Biochemist: How does a nanobody grip a surface where acidic and basic side chains lie among hydrophobic ones, largely on loops? That is the problem at this site on a bacterial MOSC domain-containing protein.

The target sequence is: MPIIIGPIVQLQIHLGPLKVGEKGAKRYVTDPITVLERLRVSPDGVVGLHGGEEVLDAHHRAHTLRKNEDGMHGVSVGFTSHYRAMQQRFGEHMRVGCAGENLIVEASRRVEPAEVGAGFVILDSAGREKGRLVDLVVAHPCKPFTGFAHRDEAVPPGVFQESLQFLDGGTRGFYCTWAGQPAVLRLGDRLALA

The starting nanobody is: QVQLVESGGGMVQPGGSLRLSCAASGFTLSDTAMSWVRRAPGKGPEWVSTIRSADGYKSYADSVKGRFTISRDNAKNTLYLQMNSLKPEDTALYYCARPDILSGGGGYAHWGQGTQVTVSS

A model of the two together, with the target as the first chain:
């Protein structure tokens, strides 16, 4: 009975901050984003599984950057439909995954904040529940990412503001909290509305 | 509409205890994460504790771990903060707060008016 959004098609972590430089003048970089075949998720966040090694995502509670102080929002979700919209507006440099989401889901349409309600459920290929993503919030755009969308080229302030508004409201996906026992997520696991 | 009403604050000596309540209306408390946030004199907001919506997992700021306990009573739609071993540094206005999907990470869309806790001899 769950409404299937689609399969996970990309899994990634970021090893460090995506916004670098001095306060007020930060630039967005994608180098720390690392695509992996498996992730372990828990209430504390995301751990990348690579070659038998475990690597903390930058938003994991145990990471030295301590971005996850309240124990929430350690998992991020994005959608291929949202990437198509960003590419149409800004260009092909807006490659799938460039916003650093942990999970990228193949979706035929935009996923709106208003429809997400109680969150998401993750299902395996047999339709069995692996866990839930709850306490969702929109990932608001930041000036560095918006600058990256414009290829770090100067644009009129009004154009820049319109770009911030375009990227808001769920275009950059959602931050979520994992509910349930720790689980290993793989490509082909499916996201559904809870 | 969403309303949050805090109560249970007061004056207490160091080492004492208080239990704060937050009565919620306009939404089901267990459908969202809920937080306690405090604001000491001359300081900005400080996150204290969060209870998650689905599994009730609880998290605490380092400064209060082992002394404070967040809980909720879903039948009464009420959030609680049990505060033990209180210190003068805990003196603050305490708010319960609720994010919504548009508030962003670390943000809150709805706040109560707060209840004052004062810890002094």
């Amino acid at each position: 009975m769950p409404i299937i959004i689609g399969p996970i098609v990309q899994l990634q972590i970021h090893l460090g901050p995506l916004k670098v430089g001095e306060k007020g003048a930060k630039r967005y970089v994608t180098d720390p984003i690392t695509v992996l075949e498996r992730l372990r998720v828990s209430p504390d966040g995301v751990v990348g599984l690579h070659g038998g090694e475990e690597v903390l995502d930058a938003h994991h509670r145990a990471h030295t950057l301590r971005k996850n102080e309240d124990g929430m929002h350690g998992v991020s979700v994005g959608f291929t439909s949202h990437y198509r919209a960003m590419q149409q507006r800004f260009g092909e440099h807006m490659r799938v995954g460039c916003a650093g989401e942990n999970l990228i889901v193949e979706a035929s349409r935009r996923v709106e904040p208003a429809e997400v309600g109680a969150g998401f459920v993750i299902l395996d290929s047999a339709g069995r529940e692996k866990g839930r993503l709850v306490d969702l919030v929109v990932a608001h755009p930041c000036k560095p990412f918006t600058g990256f969308a414009h290829r770090d080229e100067a644009v009129p302030p009004g154009v820049f503001q319109e770009s911030l508004q375009f990227l808001d409201g769920g275009t950059r996906g959602f931050y979520c909290t994992w509910a349930g026992q720790p689980a290993v997520l793989r490509l082909g696991d499916r996201l559904a509305l809870a | 509409q969403v309303q949050l009403v805090e109560s249970g604050g007061g004056m207490v000596q160091p080492g004492g205890s208080l239990r704060l309540s937050c009565a919620a209306s306009g939404f089901t408390l267990s459908d969202t994460a809920m937080s306690w946030v405090r604001r000491a004199p001359g300081k900005g907001p400080e996150w204290v504790s969060t209870i998650r919506s689905a599994d009730g997992y609880k998290s605490y700021a380092d400064s209060v771990k082992g002394r404070f306990t967040i809980s909720r009573d879903n039948a009464k739609n009420t959030l609680y903060l049990q505060m033990n071993s209180l210190k003068p540094e805990d003196t603050a206005l305490y708010y319960c707060a609720r994010p919504d999907i548009l508030s962003g990470g670390g943000g809150y869309a709805h706040w109560g008016q707060g209840t004052q806790v004062t810890v002094s001899s």

Structural biologist: The structures here are computed, as are the binding outcomes drawn from their interfaces; nothing is measured. Numbering runs sequentially along each chain, without an antibody scheme.

Biochemist: What does the first trial, T50H in the nanobody's CDR2, do?

Structural biologist: It is predicted to bind much more weakly than the start. Thr50 rests against target Met72, and with histidine no reliable complex emerges. The ring may be too bulky.

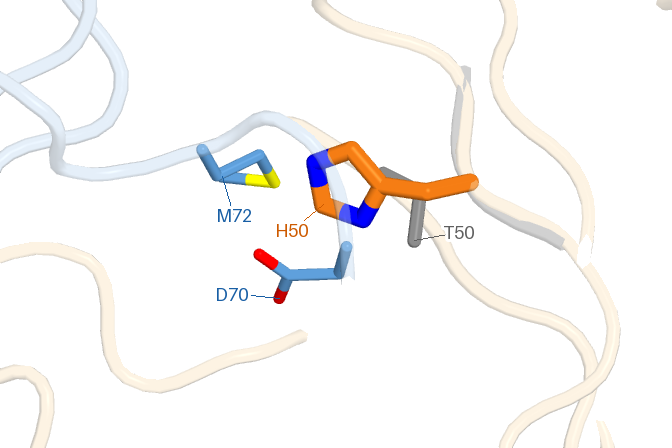
T50H is overlaid on the earlier pose, with the old side chain gray, the new one orange, and target Asp70 and Met72 blue. In every panel, a dashed line is a polar contact in that particular model; the text counts only contacts that most of the models share.

Biochemist: And L102Q, in CDR3?

Structural biologist: Predicted binding is much tighter, making this the current lead. Glutamine gives up leucine's contact with target Pro113 but keeps the backbone hydrogen bond to His140. Binder Arg52 leaves target Thr177 and forms a salt bridge with Asp44, though near the like-charged Arg61, while binder Asp55 meets target Pro43. The benefit may therefore be indirect.

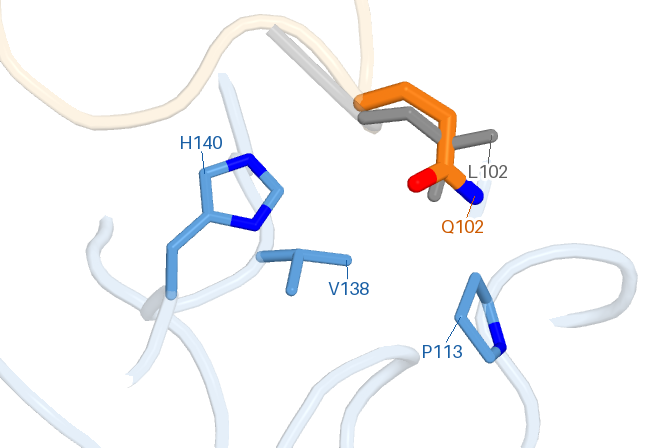
L102Q is shown with target Pro113, Val138 and His140.

Biochemist: What about I101M next door?

Structural biologist: That variant is expected to bind much more weakly than the current lead. Ile101 nestles among target Pro113, Leu136, Val137 and Phe174, and its backbone hydrogen-bonds to that of Val138. Methionine yields no dependable placement, suggesting that shape matters as well as hydrophobicity.

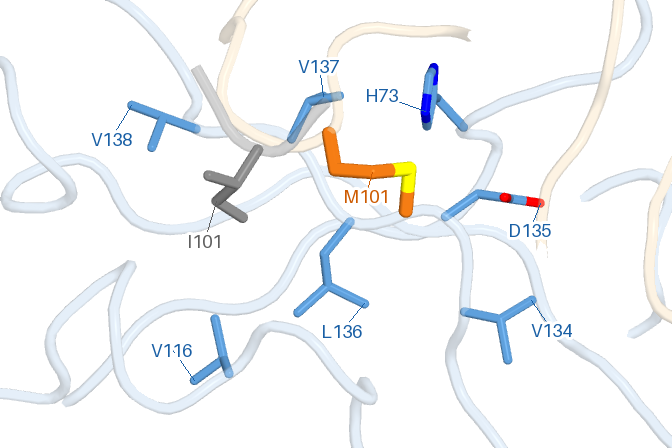
I101M is overlaid on the earlier pose near target Leu136, Val137 and Val138.

Biochemist: How does G105P, also in CDR3, fare?

Structural biologist: It is predicted to bind more tightly and is carried forward. Glycine only grazes target His73, Val137 and Val138, whereas proline sits against Val137 and Tyr175. Binder Arg52 also regains target Thr177. The ring probably supplies nonpolar surface and may stiffen the loop.

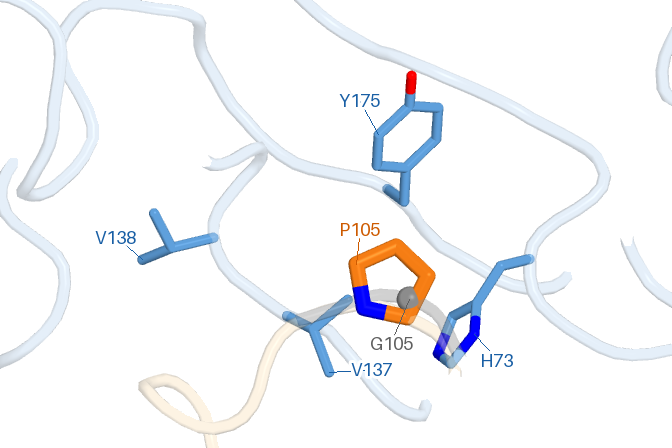
G105P appears with target His73, Val137, Val138 and Tyr175.

Biochemist: What happens with I101W?

Structural biologist: Modelled binding is far weaker. Isoleucine's hydrophobic niche on the target now includes Val116, and the tryptophan variant cannot be placed with confidence. As with methionine, I infer that the niche prefers a compact, branched side chain.

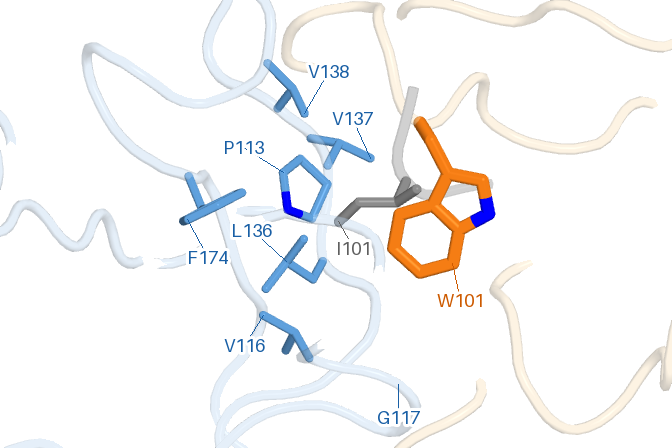
I101W is shown among target Pro113, Val116, Leu136 and Phe174.

Biochemist: And T32N, in CDR1?

Structural biologist: Predicted binding is essentially unchanged, so threonine stays. Either residue merely brushes target Asp135, and binder Ile101 loses target Val116 at no evident cost.

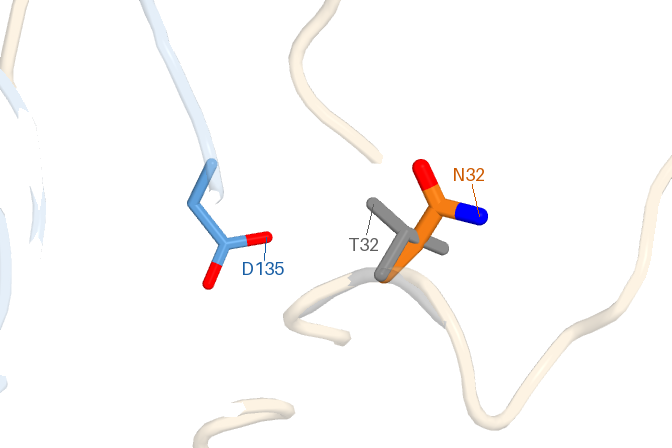
T32N appears beside target Asp135.

Biochemist: What about T32E?

Structural biologist: This replacement is predicted to bind much more weakly, with no trustworthy bound arrangement. Since neutral asparagine is tolerated, repulsion between glutamate and target Asp135 is a plausible cause.

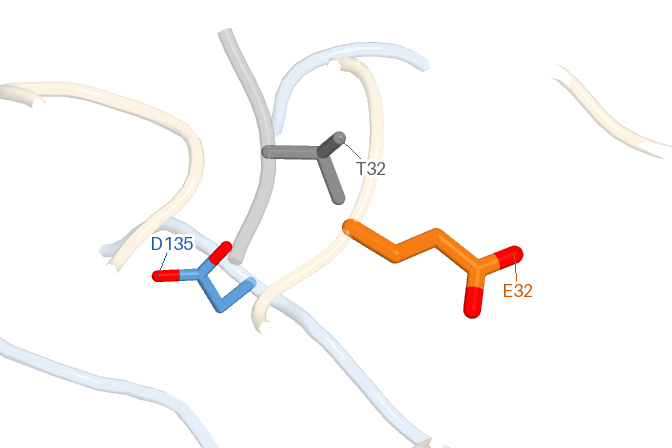
T32E is shown beside target Asp135.

Biochemist: What does G104L do in CDR3?

Structural biologist: Computed binding is about the same, and the current lead stands. Leucine trades glycine's backbone hydrogen bond to target His140 for packing against that residue. Among other shifts, binder Arg52 swaps its salt bridge to target Asp44 for a hydrogen bond to the Asp70 backbone. Gains and losses may cancel.

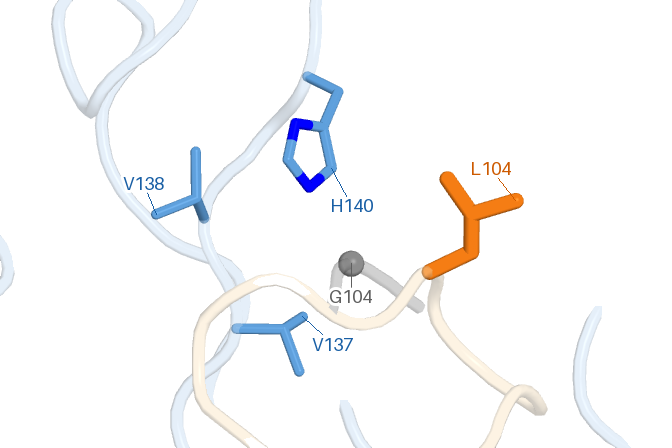
G104L appears with target Val137, Val138 and His140.

Biochemist: And D100Y in the same loop?

Structural biologist: It is expected to bind more weakly. Tyrosine, like aspartate, hardly reaches target Leu136 and Val137. Binder Thr32 gains a hydrogen bond to target Asp135, but binder Asp55 approaches the target's like-charged Asp44, and packing on target Thr177 and Val116 is lost. Those indirect costs may dominate.

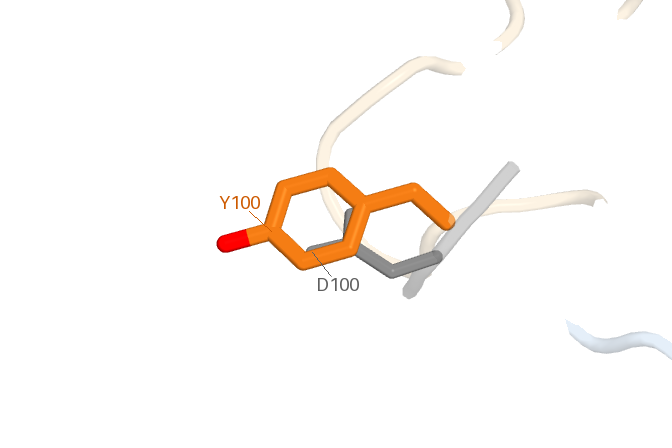
D100Y is shown with no target residue close enough to draw.

Biochemist: How about A33G, in CDR1?

Structural biologist: The prediction is tighter binding, so it joins the current lead. Glycine loses alanine's contact with target Met72 but retains the backbone hydrogen bond to Asp135. Binder Thr32 now bonds to that aspartate too, binder Asp62 forms a salt bridge with target Arg66, and binder Pro105 reaches target His73. Removing the methyl perhaps lets the nanobody settle differently.

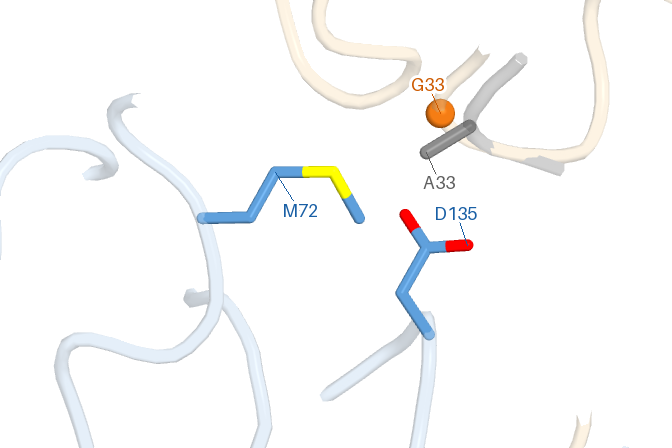
A33G appears with target Met72 and Asp135.

Biochemist: What comes of P99Y, in CDR3?

Structural biologist: It is predicted to bind much more weakly. Proline skims target Met72 and Val137; tyrosine presses against both and His73, and hydrogen-bonds to Asp70. However, the salt bridge to target Arg66 disappears, along with packing by binder Ser59 and Pro105. The local gains apparently disturb the wider fit.

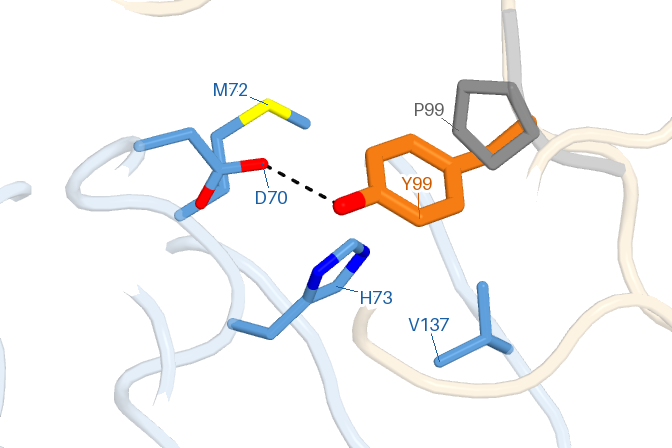
P99Y is shown with target Asp70, Met72, His73 and Val137.

Biochemist: And G33M?

Structural biologist: Expected binding weakens sharply. Methionine keeps the backbone bond to target Asp135 and adds packing there and on Met72, while binder Thr50 loses target Asp70. The contacts hardly explain so large a drop, though crowding might.

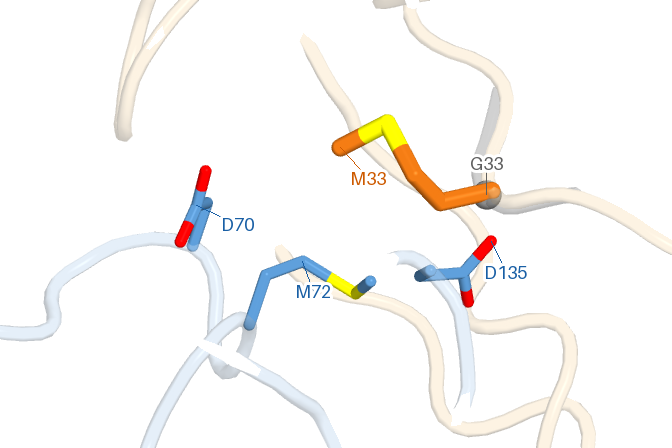
G33M appears with target Asp70, Met72 and Asp135.

Biochemist: What about S59Q, in CDR2?

Structural biologist: Much weaker binding is predicted. Serine lies against target Asp70 and hydrogen-bonds to its backbone; glutamine bonds instead to target Asp44 and Arg61. Binder Lys65 comes near that positive arginine, and binder Arg52 loses target Met72. The longer side chain seems to rearrange this patch unfavorably.

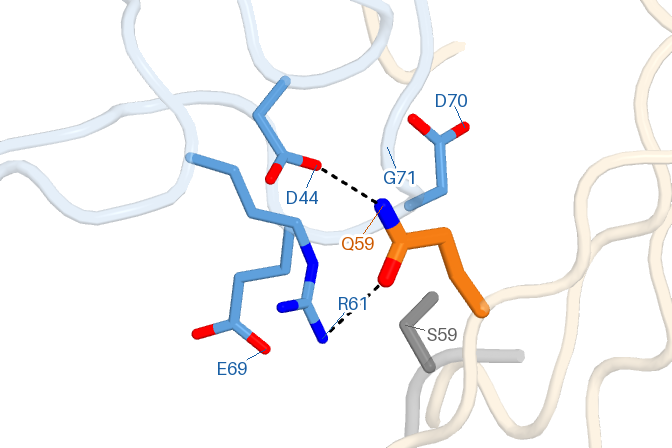
S59Q is shown with target Asp44, Arg61, Asp70 and Gly71.

Biochemist: How does G33Y fare?

Structural biologist: It is modelled as binding far more weakly. The nanobody shifts, the hydrogen bonds from its positions 32 and 33 to target Asp135 vanish, and tyrosine finds no stable partner. There is probably no room for the ring.

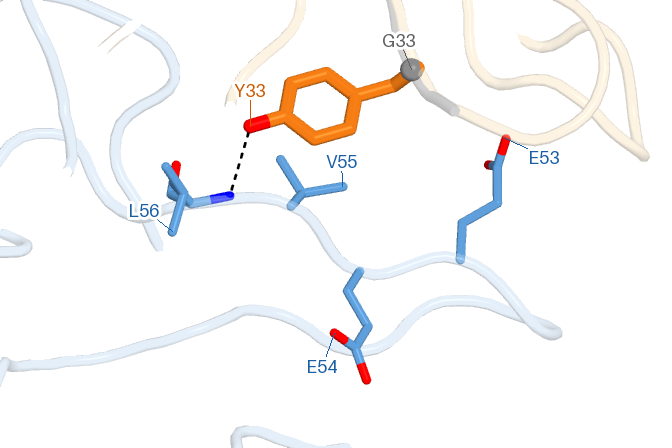
G33Y is shown with the old binder overlaid on the new pose, near target Glu53, Glu54, Val55 and Leu56.

Biochemist: And R52P, in CDR2?

Structural biologist: Predicted binding is much weaker, with no convincing complex. Arg52 hydrogen-bonds to the backbones of target Pro43 and Gly71, lies against Pro43, Met72 and Thr177, and pairs with Asp44. Proline lacks that reach and charge, and may distort the loop.

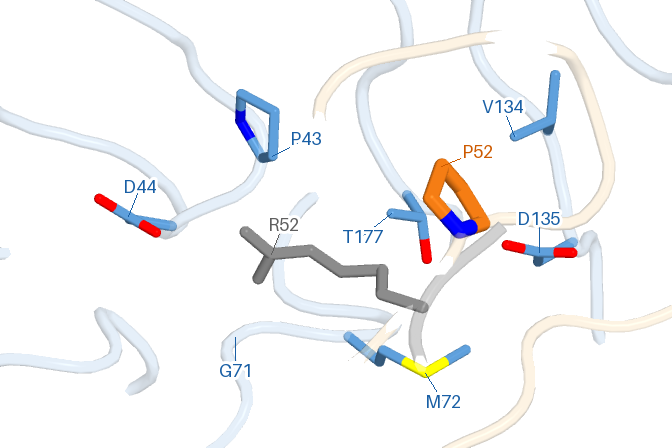
R52P appears with target Pro43, Asp44, Gly71, Met72 and Thr177.

Biochemist: What does G33E do?

Structural biologist: It is predicted to bind much more weakly, and its placement is uncertain. Glutamate would bring bulk and negative charge where glycine's backbone bonds to target Asp135. Given the methionine and tyrosine results, size alone could be responsible.

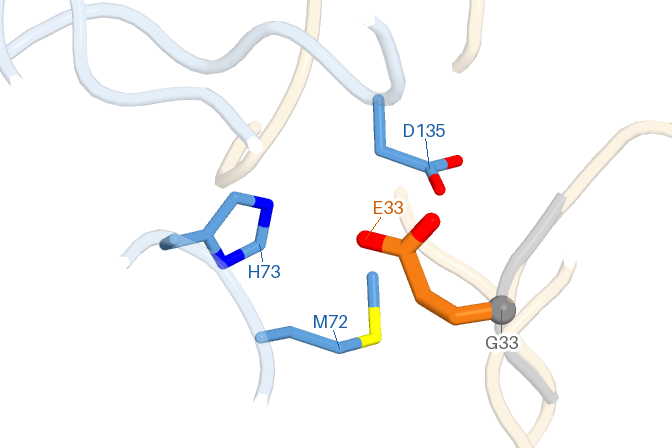
G33E is overlaid on the earlier pose beside target Met72, His73 and Asp135.

Biochemist: And S53N, in CDR2?

Structural biologist: Computed binding is weaker. Serine hydrogen-bonds to target Asp135, whereas asparagine only skirts it and Val134. Packing also shifts elsewhere, but the short hydroxyl likely suits this spacing better than an amide.

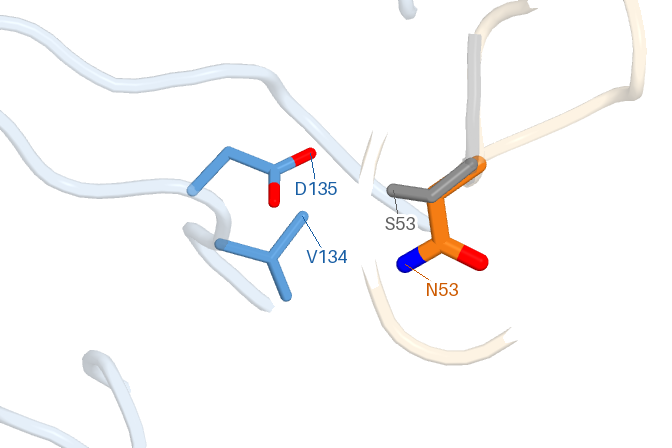
S53N appears with target Val134 and Asp135.

Biochemist: Which design is best overall?

Structural biologist: The one carrying A33G+L102Q+G105P, which is predicted to bind much more tightly than the start.

Its sequence is: QVQLVESGGGMVQPGGSLRLSCAASGFTLSDTGMSWVRRAPGKGPEWVSTIRSADGYKSYADSVKGRFTISRDNAKNTLYLQMNSLKPEDTALYYCARPDIQSGPGGYAHWGQGTQVTVSS

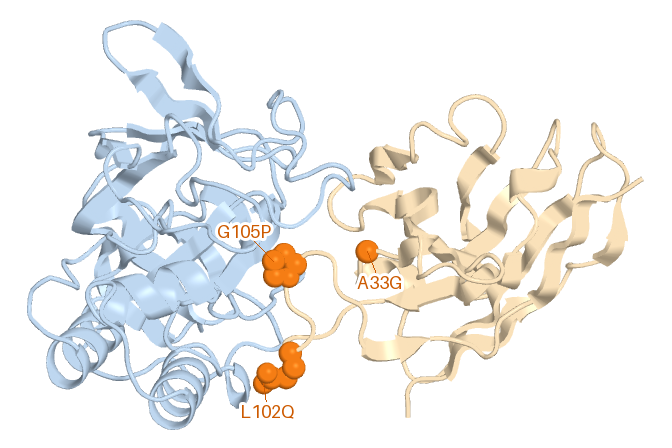
The final complex shows the target in pale blue and the binder in pale orange, with orange spheres marking A33G+L102Q+G105P.

Biochemist: So what does this target want from a binder?

Structural biologist: In CDR3, the predictions favor compact hydrophobic residues: Ile101 against target Pro113, Leu136, Val137 and Phe174, and Pro105 against target His73, Val137 and Tyr175. Backbone hydrogen bonds tie this loop to target Val138 and His140, with glutamine preferred to leucine at binder position 102.

Around target Asp135, they favor small hydrogen-bond donors: the binder's Thr32, Ser53 and Gly33 backbone. Binder Arg52 supplies length and positive charge for target Asp44, while the short Thr50 and Ser59 fit against target Asp70. Binder Trp47, Tyr57 and Asp62 also make contacts, though no replacement tests them.

The predictions argue against bulk at binder positions 33, 50, 53, 59, 99 and 100, negative charge near target Asp135, and disturbing binder Arg52 or Ile101. They favor preserving the fit of the whole interface over adding contacts at one residue.